# Mutations in an antibody Fv modelled against a YwqK family antitoxin

The target is a toxin-antitoxin system YwqK family antitoxin from Helicobacter trogontum.

Target sequence: MLKECKNDADKISGCVERSYHTNGVLWMKTPYKNGKKEGIQKLYYDNGNPLNATPYKNGKVEGIGKWYHENGNISLEVRYKSGRQEGVIKKYHENGNLLAEVLALNNKTYGDMKLYAEDGKLLILIEVENDIPISGKCFNGKVLAN

Starting Fv, with VH and VL each numbered sequentially: VH: QVQLVQSGAEVKKPGSSVKVSCKASGGSPFYLINSWVRQAPGQGLEWMGWIDRPTGVPNYAQKFQGRVIITADESSNTAYMELNSLKSEDTAVYYCAKDIFSRKQHPDSEGGSLFTIWGQGTMVTVSS VL: DIVLTQTPLSLPVSLGDQASISCRSSQSFLYAYLSKSYHWYLQKPGQSPKLLIYKMSNRASGVPDRFSGSGSGTDFTLKISRVEAEDLGVYFCSQGFFIPLTTFGAGTKLELK

Here is the predicted structure of the unmutated complex.
């Protein structure tokens, strides 16, 4: 269990920095080592439920950032490499089912973005280039014009 | 009640840079996204970019990629927008905006950015 | 690119009139997503924009019930059942997207005849 950060020397040797909502509930805890963010930063709703977990390595986001709906279900996963979005982004409905997915490269989205109904049915496929939607198809039996 | 207070008006020469601040006060730190929107005189609204507070990772509108830098300082609860290589067409009111009513973790989880709270605006005039 | 076309760009009214403002998205392939991505903002003279309607039809806190939003497909409409002086200003439609992009319409100026 890491000690509370009290000074810069603690951030070098290893510590956790905490801050709080106005109601006294934990807002954020951030681990440090070697003077930089290192490990899992966690954020919380003002009711104490998890909001976000962000993995840091050597001061940069590295791995899968996770966000949660207030009910505790996963809401968003974003893959990072050296502080940049790299890999599949996934969003989830409040019931835990997949809502959307799309590939990110260097902080921009590309390729097929898929949107799903709460029951898991694929509703729409959107082609995206450099964050710009350029075409799409609806799976309700109609093809939408661009 | 959350308020967004921006830095004061600025007059700049072409080719220079401007850095506008946006300080949040009052209320809970629930806002996870800080967006910047500008409005040229007599014109509509133009989204410039946003910063994701938990990760510090920005996303910029393509038009501003390479000229805009959006940052946040957690200790002072202040976000910044810096626009470089200013031109006369950059003359505008610059707004910061946030979603503070969402209990959902990310304001674009269903339908993109939703701007529930706006700063008062900062006039930036670019003239020789 | 998503282009939002607002009509009309200027809407002269008398107090007490009904008013209707339309917005059309250029990107029809976003149909299943659109109802959650459409919003309306009002900018009164000398003020910052304020949220009026979100997710097509939901009134923001404090917005009177004379304002209503509706739509179908790429077309969505803001209606004011009886215009009051405090309603004058510029109305902007907006469309967001799953990725953090937002587009605004050009605005509709609601003004007295």
């Amino acid at each position: 269990m890491l000690k509370e950060c009290k000074n810069d020397a603690d951030k070098i040797s290893g510590c956790v920095e905490r801050s709080y909502h106005t109601n006294g509930v934990l807002w954020m805890k951030t681990p440090y080592k070697n003077g930089k963010k290192e490990g899992i930063q966690k954020l919380y709703y003002d009711n104490g439920n998890p909001l976000n977990a962000t993995p840091y390595k050597n001061g940069k986001v590295e791995g899968i950032g996770k966000w949660y709906h207030e009910n505790g279900n996963i809401s968003l996963e974003v893959r990072y490499k050296s502080g940049r979005q790299e890999g599949v982004i996934k969003k989830y409905h409040e019931n835990g089912n997949l809502l959307a997915e799309v590939l990110a490269l260097n902080n921009k989205t590309y390729g097929d973005m898929k949107l799903y109904a709460e029951d898991g049915k694929l509703l729409i496929l959107i082609e995206v280039e450099n964050d710009i939607p350029i075409s799409g198809k609806c799976f309700n039996g109609k093809v939408l014009a661009n | 009640q959350v308020q967004l207070v921006q830095s004061g008006a600025e007059v700049k020469k072409p080719g220079s840079s401007v850095k506008v601040s946006c300080k949040a006060s009052g209320g809970s730190p629930f806002y996870l996204i800080n967006s910047w929107v500008r409005q040229a005189p007599g014109q509509g609204l133009e989204w410039m970019g946003w910063i994701d507070r938990p990760t510090g990772v920005p996303n910029y509108a393509q038009k501003f990629q390479g000229r805009v830098i959006i940052t946040a300082d957690e200790s002072s609860n202040t976000a910044y927008m810096e626009l470089n290589s200013l031109k006369s067409e950059d003359t505008a009111v610059y707004y910061c905006a946030k979603d503070i009513f969402s209990r959902k973790q990310h304001p674009d989880s269903e339908g993109g950015s939703l701007f529930t709270i706006w700063g008062q605006g900062t006039m930036v005039t670019v003239s020789s | 690119d998503i282009v939002l076309t607002q009509t009309p760009l200027s809407l002269p009214v008398s107090l007490g009139d009904q008013a209707s403002i339309s917005c059309r998205s250029s990107q029809s392939f976003l149909y299943a997503y659109l109802s959650k991505s459409y919003h309306w903002y009002l900018q009164k003279p000398g003020q910052s924009p304020k949220l009026l309607i979100y997710k097509m039809s939901n009134r923001a806190s404090g917005v009177p019930d004379r304002f209503s939003g509706s739509g179908s497909g790429t077309d969505f409409t803001l209606k004011i059942s009886r215009v009051e002086a405090e309603d004058l200003g510029v109305y902007f439609c907006s469309q967001g997207f799953f990725i953090p992009l937002t587009t605004f319409g050009a605005g509709t100026k609601l003004e007295l005849k």

All structures and outcomes here are computed predictions, and none is measured in an assay.

Variant 1 is VH E110Y + VL I99M. In the starting design, VH E110 has no stable contact and VL I99 rests against target T109 and D131. The variant is predicted to bind more favorably than the start. Y110 meets target L99, L115 and L144, while M99 reaches target L76 and I89. Covering these aliphatic side chains probably helps, though the two contributions cannot be separated. Both mutations are carried forward as the new reference.

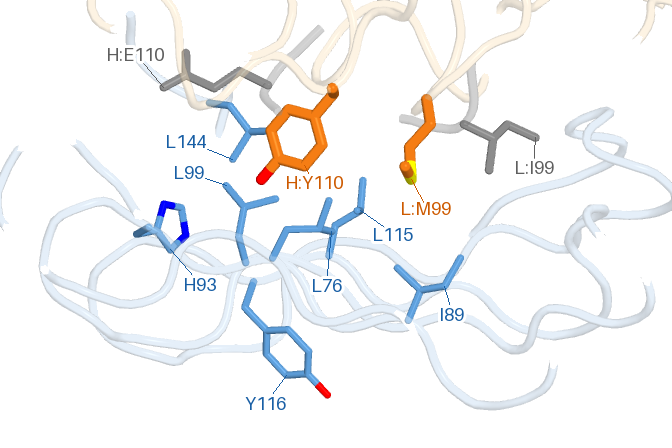
VH E110Y and VL I99M near target L76, I89, L99, L115 and L144, with old side chains gray, new ones orange and target residues blue. The close-ups each come from a single predicted structure, whose polar contacts are dashed; the description keeps to bonds found in a majority of the models.

Variant 2 is VH S28I + D108Y. S28 has no lasting contact in the reference, and D108 only grazes target L99. The variant is predicted to keep about the same affinity and is not adopted. I28 lies against target W27, and Y108 meets target W67 and L76 and forms a backbone hydrogen bond to K91. Meanwhile, VH S109 loses its bond to K91 and VH Y110 leaves target L115, so gains and losses may cancel.

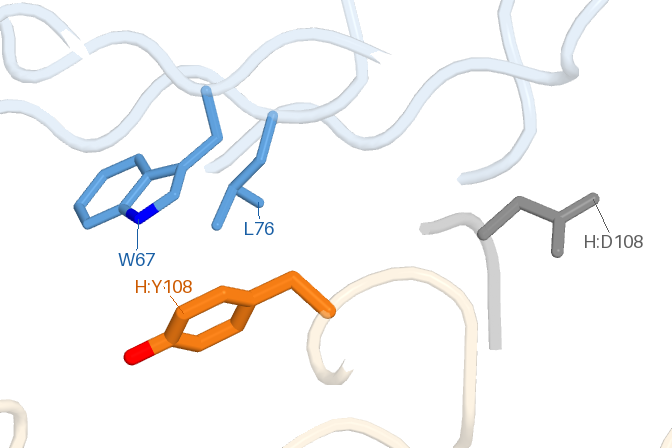
VH D108Y near target W67 and L76, with the old binder laid onto the new pose.

Variant 3 is VH T55L + VL F97L. T55, in CDR-H2, sits against target V61, W67 and Y80, while F97, in CDR-L3, covers target M113, I126, V128 and P133. The prediction is a far worse binder. VL L97 retains only P133. VH L55 trades V61 for target T54, and neighboring VH P54 loses its backbone hydrogen bond to target Q41. Either the reduced hydrophobic cover or the disturbed CDR-H2 could account for the drop.

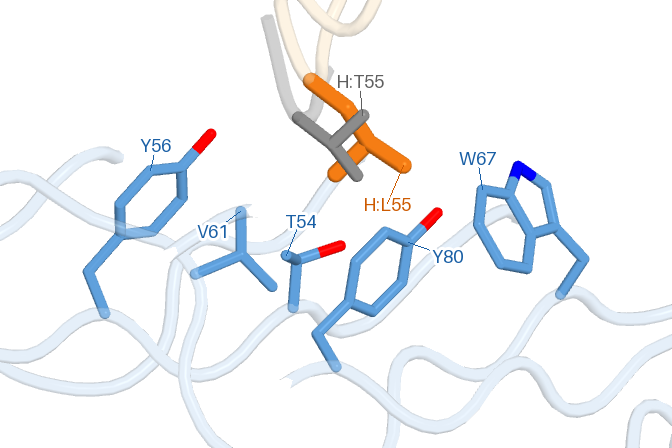
VH T55L among target T54, Y56, V61, W67 and Y80.

Variant 4 is VH S102Y + K104Y, both in CDR-H3. S102 brushes target Y45, and K104 contacts Y45 and forms a salt bridge with target E70. Modelled target engagement is comparable to the reference, which stays in place. Both tyrosines reach target W67, and Y104 also meets L76. The added aromatic packing may simply offset the lost salt bridge.

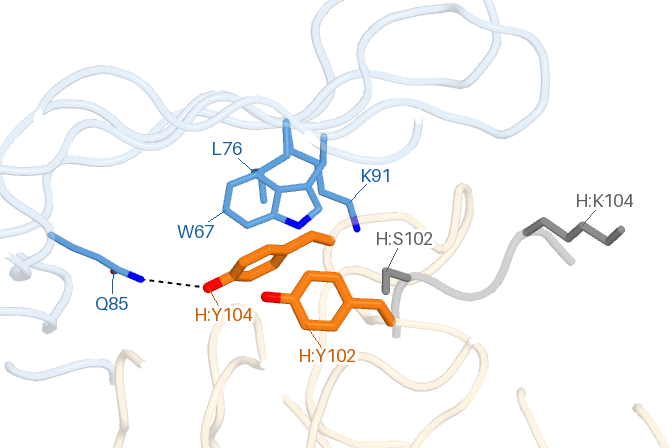
VH S102Y and K104Y near target W67, L76, Q85 and K91, with the old binder laid onto the new pose.

Variant 5 is VH L32M + V57F. L32, in CDR-H1, lies against target W27 and L43, and V57, in CDR-H2, against target Y80. With these mutations, predicted affinity falls sharply. M32 makes only glancing contact with target W67, F57 meets target N107 instead of Y80, and VH N59 loses its hydrogen bond to target D131. Both replacements are hydrophobic, yet neither keeps the original partners, suggesting that shape matters at one or both sites.

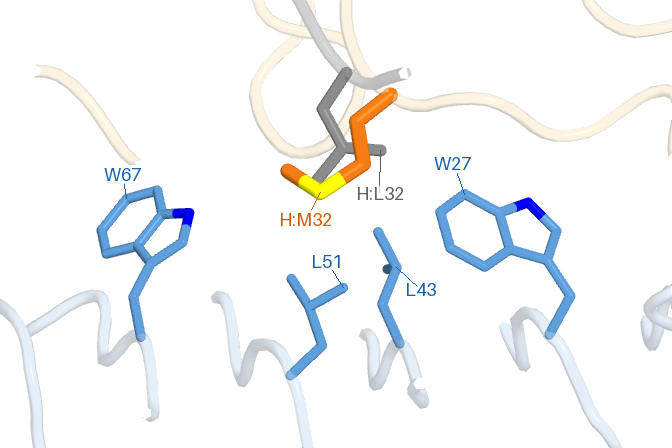
VH L32M near target W27, L43, L51 and W67.

Variant 6 is VH Y110D + VL F29L. Y110 covers target L99, L115 and L144, while F29, in CDR-L1, lies along target P133 through G136. The pair is predicted to be a setback for binding. The pose shifts, and D110 is left with only a marginal contact to target K91. VL L29 keeps most of its stretch and adds target I126, L144 and N146. A carboxylate is a poor match for a leucine patch, which plausibly explains the loss, but F29L may contribute too.

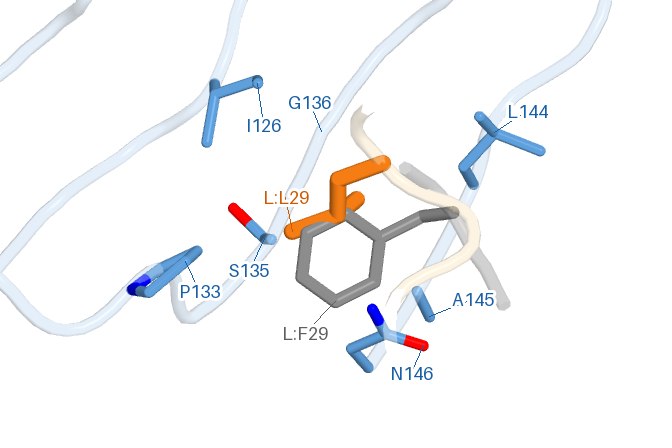
VL F29L beside target I126, P133, S135, G136, L144 and N146.

Variant 7 is VH P29M, replacing a CDR-H1 proline that touches target W27. It is computed to bind about as favorably as the reference and is not retained. M29 finds no stable partner, while adjacent VH F30 gains target H21. The proline contact appears dispensable or easily compensated.

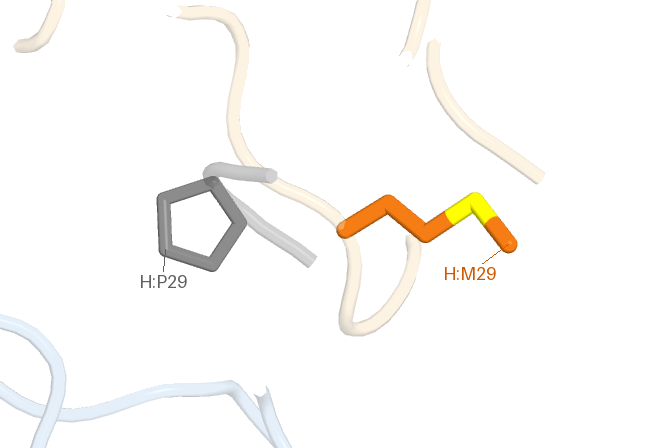
VH P29M, with the old binder laid onto the new pose and no target residue close enough to be drawn.

Variant 8 is VL Q27L. This CDR-L1 glutamine hydrogen bonds to the backbone of target P133. The variant is expected to hold roughly the same affinity, so the reference stands. L27 rests against P133 instead, and VL L30 loses its contact with that residue. Polar and nonpolar contacts seem about equally useful here.

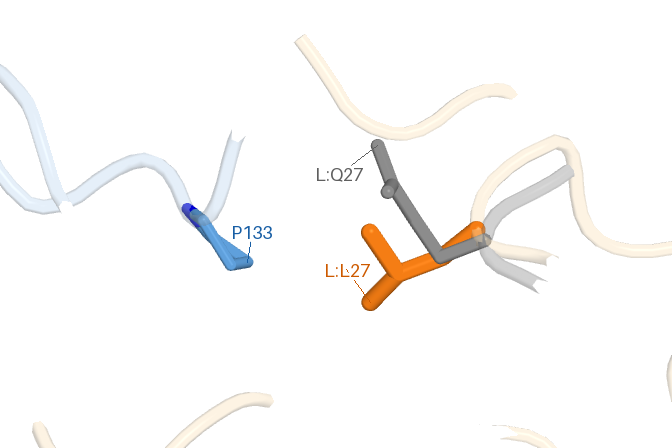
VL Q27L next to target P133.

Variant 9 is VH T55R alone, at the threonine that meets target V61, W67 and Y80. The computed result is a much worse binder. R55 hydrogen bonds to target N52 and T54 and keeps W67, but gives up V61 and Y80. As in variant 3, the backbone bond from VH P54 to target Q41 disappears. A long, charged side chain probably fits this largely hydrophobic site badly, and its new hydrogen bonds do not compensate.

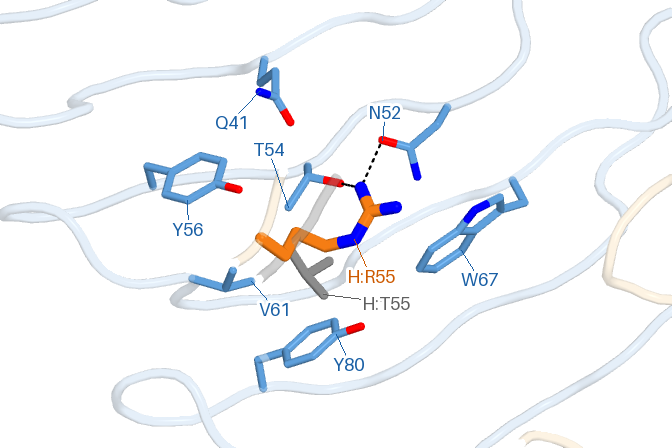
VH T55R among target Q41, N52, T54, V61, W67 and Y80.

Variant 10 is VH T55Y + Y110N. T55 contacts target V61, W67 and Y80, and Y110 contacts target L99, L115 and L144. Predicted engagement is greatly reduced relative to the reference. N110 has no stable contact. Y55 keeps all the threonine's partners, but the pose shifts and VH P54 loses both target Q41 and L43. Although Y110N may share responsibility, leucine, arginine and tyrosine at VH 55 all accompany loss of the Q41 bond, suggesting that extra bulk unseats CDR-H2.

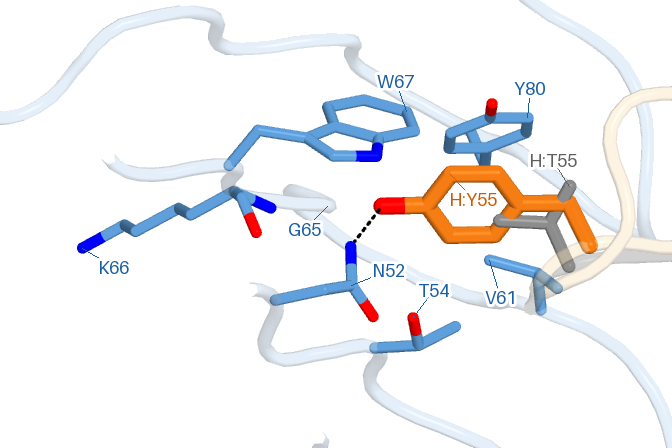
VH T55Y among target T54, V61, W67 and Y80.

Variant 11 is VH D108Y alone, replacing the CDR-H3 aspartate that only skims target L99. Here predicted affinity climbs, and the variant becomes the reference. In a shifted pose, Y108 packs against target L76, V78, Q85, I89 and T109, hydrogen bonds to Q85 and makes a backbone bond to K91. VH F30 gains target H21 and W27, while VH Y110 loses L115 and VL F97 loses M113. The ring probably suits this mostly nonpolar surface better than a carboxylate does. Y108 sits differently in variant 2, where S28I may have masked its benefit.

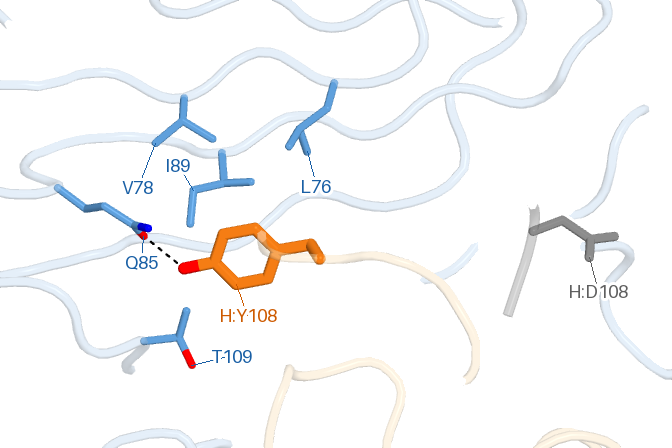
VH D108Y among target L76, V78, Q85, I89 and T109, with the old binder laid onto the new pose.

Variant 12 is VH P58T + VL A32L. P58 lightly touches target N107, and A32 is at the fringe of target V143 and L144. The combination is expected to be a step down in affinity. T58 remains peripheral, while VL L32 reaches target I124 and C138. In CDR-L3, VL M99 loses target V128 and VL L101 loses I132, although VL F97 regains M113. These mixed changes do not clearly explain the result.

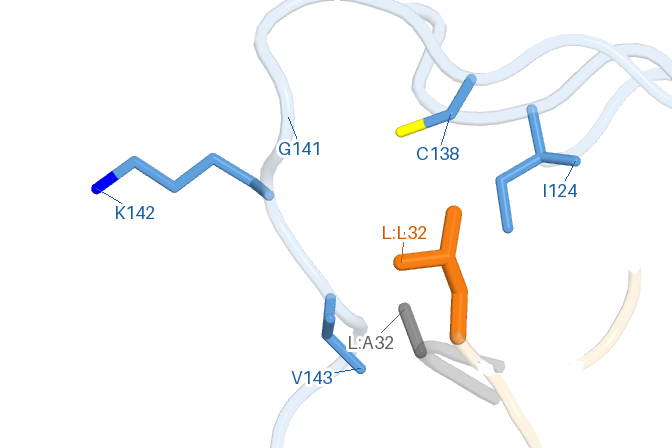
VL A32L near target I124, C138 and V143.

Variant 13 is VH S28I + L32H. S28 has no regular partner, and L32 contacts target W27 and L43. The variant is predicted to bind far less favorably than the reference. I28 touches target T22, but H32 makes no stable contact, and VH F30 loses target H21, W27 and Y45. Together with variant 5, this suggests that leucine at VH 32 helps seat CDR-H1, although neither variant isolates that position.

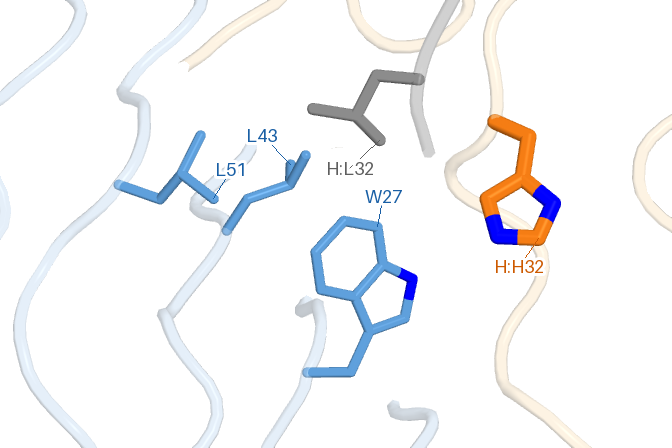
VH L32H near target W27, L43 and L51.

Variant 14 is VH S28I + H106R. S28 is again without a partner, while H106, in CDR-H3, lies against target W67 and L76. The variant is predicted to lose affinity. R106 keeps both contacts and adds hydrogen bonds to target Y45 and S75, and I28 contacts nothing consistently. VH F30, however, loses target H21, Y45 and D46. That loss may outweigh the new bonds, and either mutation could cause it.

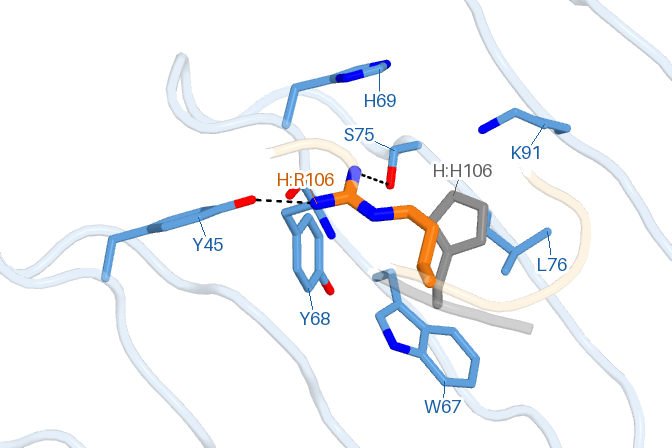
VH H106R near target Y45, W67, S75 and L76.

Variant 15 is VH R103F + VL Y33W. R103 forms salt bridges with target D46 and E70, and Y33 touches target L144. The model predicts a worse binder. F103 meets target Y45, VL W33 moves to target I124, and VH K104 loses a salt bridge with target E94. Losing charge pairing with these acidic loops is a plausible cause, though Y33W may also play a part.

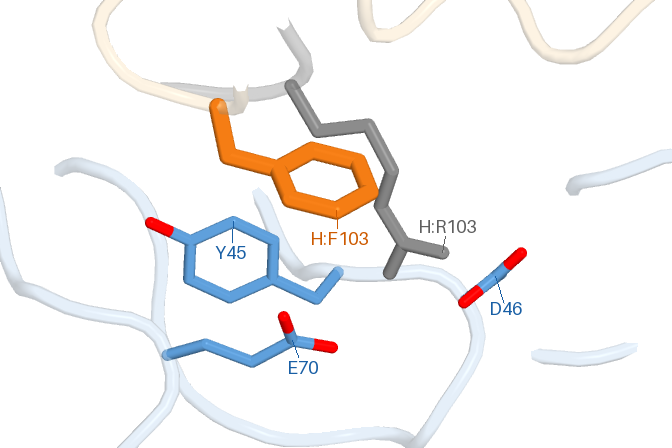
VH R103F near target Y45, D46 and E70.

The best design overall is variant 11, which carries VH D108Y + E110Y and VL I99M. It is predicted to bind far better than the start, with a confidently modelled interface.

Final sequence: VH: QVQLVQSGAEVKKPGSSVKVSCKASGGSPFYLINSWVRQAPGQGLEWMGWIDRPTGVPNYAQKFQGRVIITADESSNTAYMELNSLKSEDTAVYYCAKDIFSRKQHPYSYGGSLFTIWGQGTMVTVSS VL: DIVLTQTPLSLPVSLGDQASISCRSSQSFLYAYLSKSYHWYLQKPGQSPKLLIYKMSNRASGVPDRFSGSGSGTDFTLKISRVEAEDLGVYFCSQGFFMPLTTFGAGTKLELK

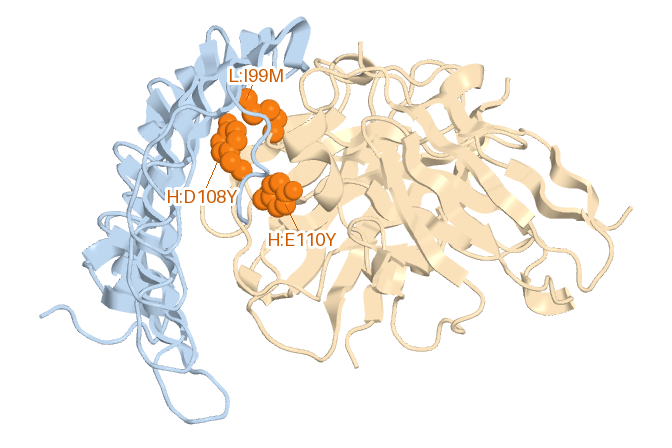
The whole final complex, with the target pale blue, the binder pale orange and side chains that differ from the start as orange spheres.

Against this target, the predictions favor hydrophobic cover of the strand surfaces, with polar contacts at the surrounding loops. The clearest single gain is tyrosine at VH 108, over target L76, V78 and I89. Tyrosine at VH 110 and methionine at VL 99 are favored as a pair, although Y110 has no steady contact in the final model and M99 settles on target T109, M113 and V128. VL F29, F97 and F98 supply further aromatic packing around target P133 and M113.

The models also favor a compact threonine at VH 55, preserving the VH P54 backbone bond to target Q41. Leucine at VH 32 and phenylalanine at VH 30 cover the target W27 region, and arginine at VH 103 pairs with target D46 and E70. VH 29 and VL 27 tolerate the substitutions tried. The predictions argue most strongly against bulk at VH 55 and, from paired mutations only, against replacing VH L32, removing the VH R103 charge or placing small polar residues at VH 110. New contacts tend to bring no predicted benefit when established ones are displaced.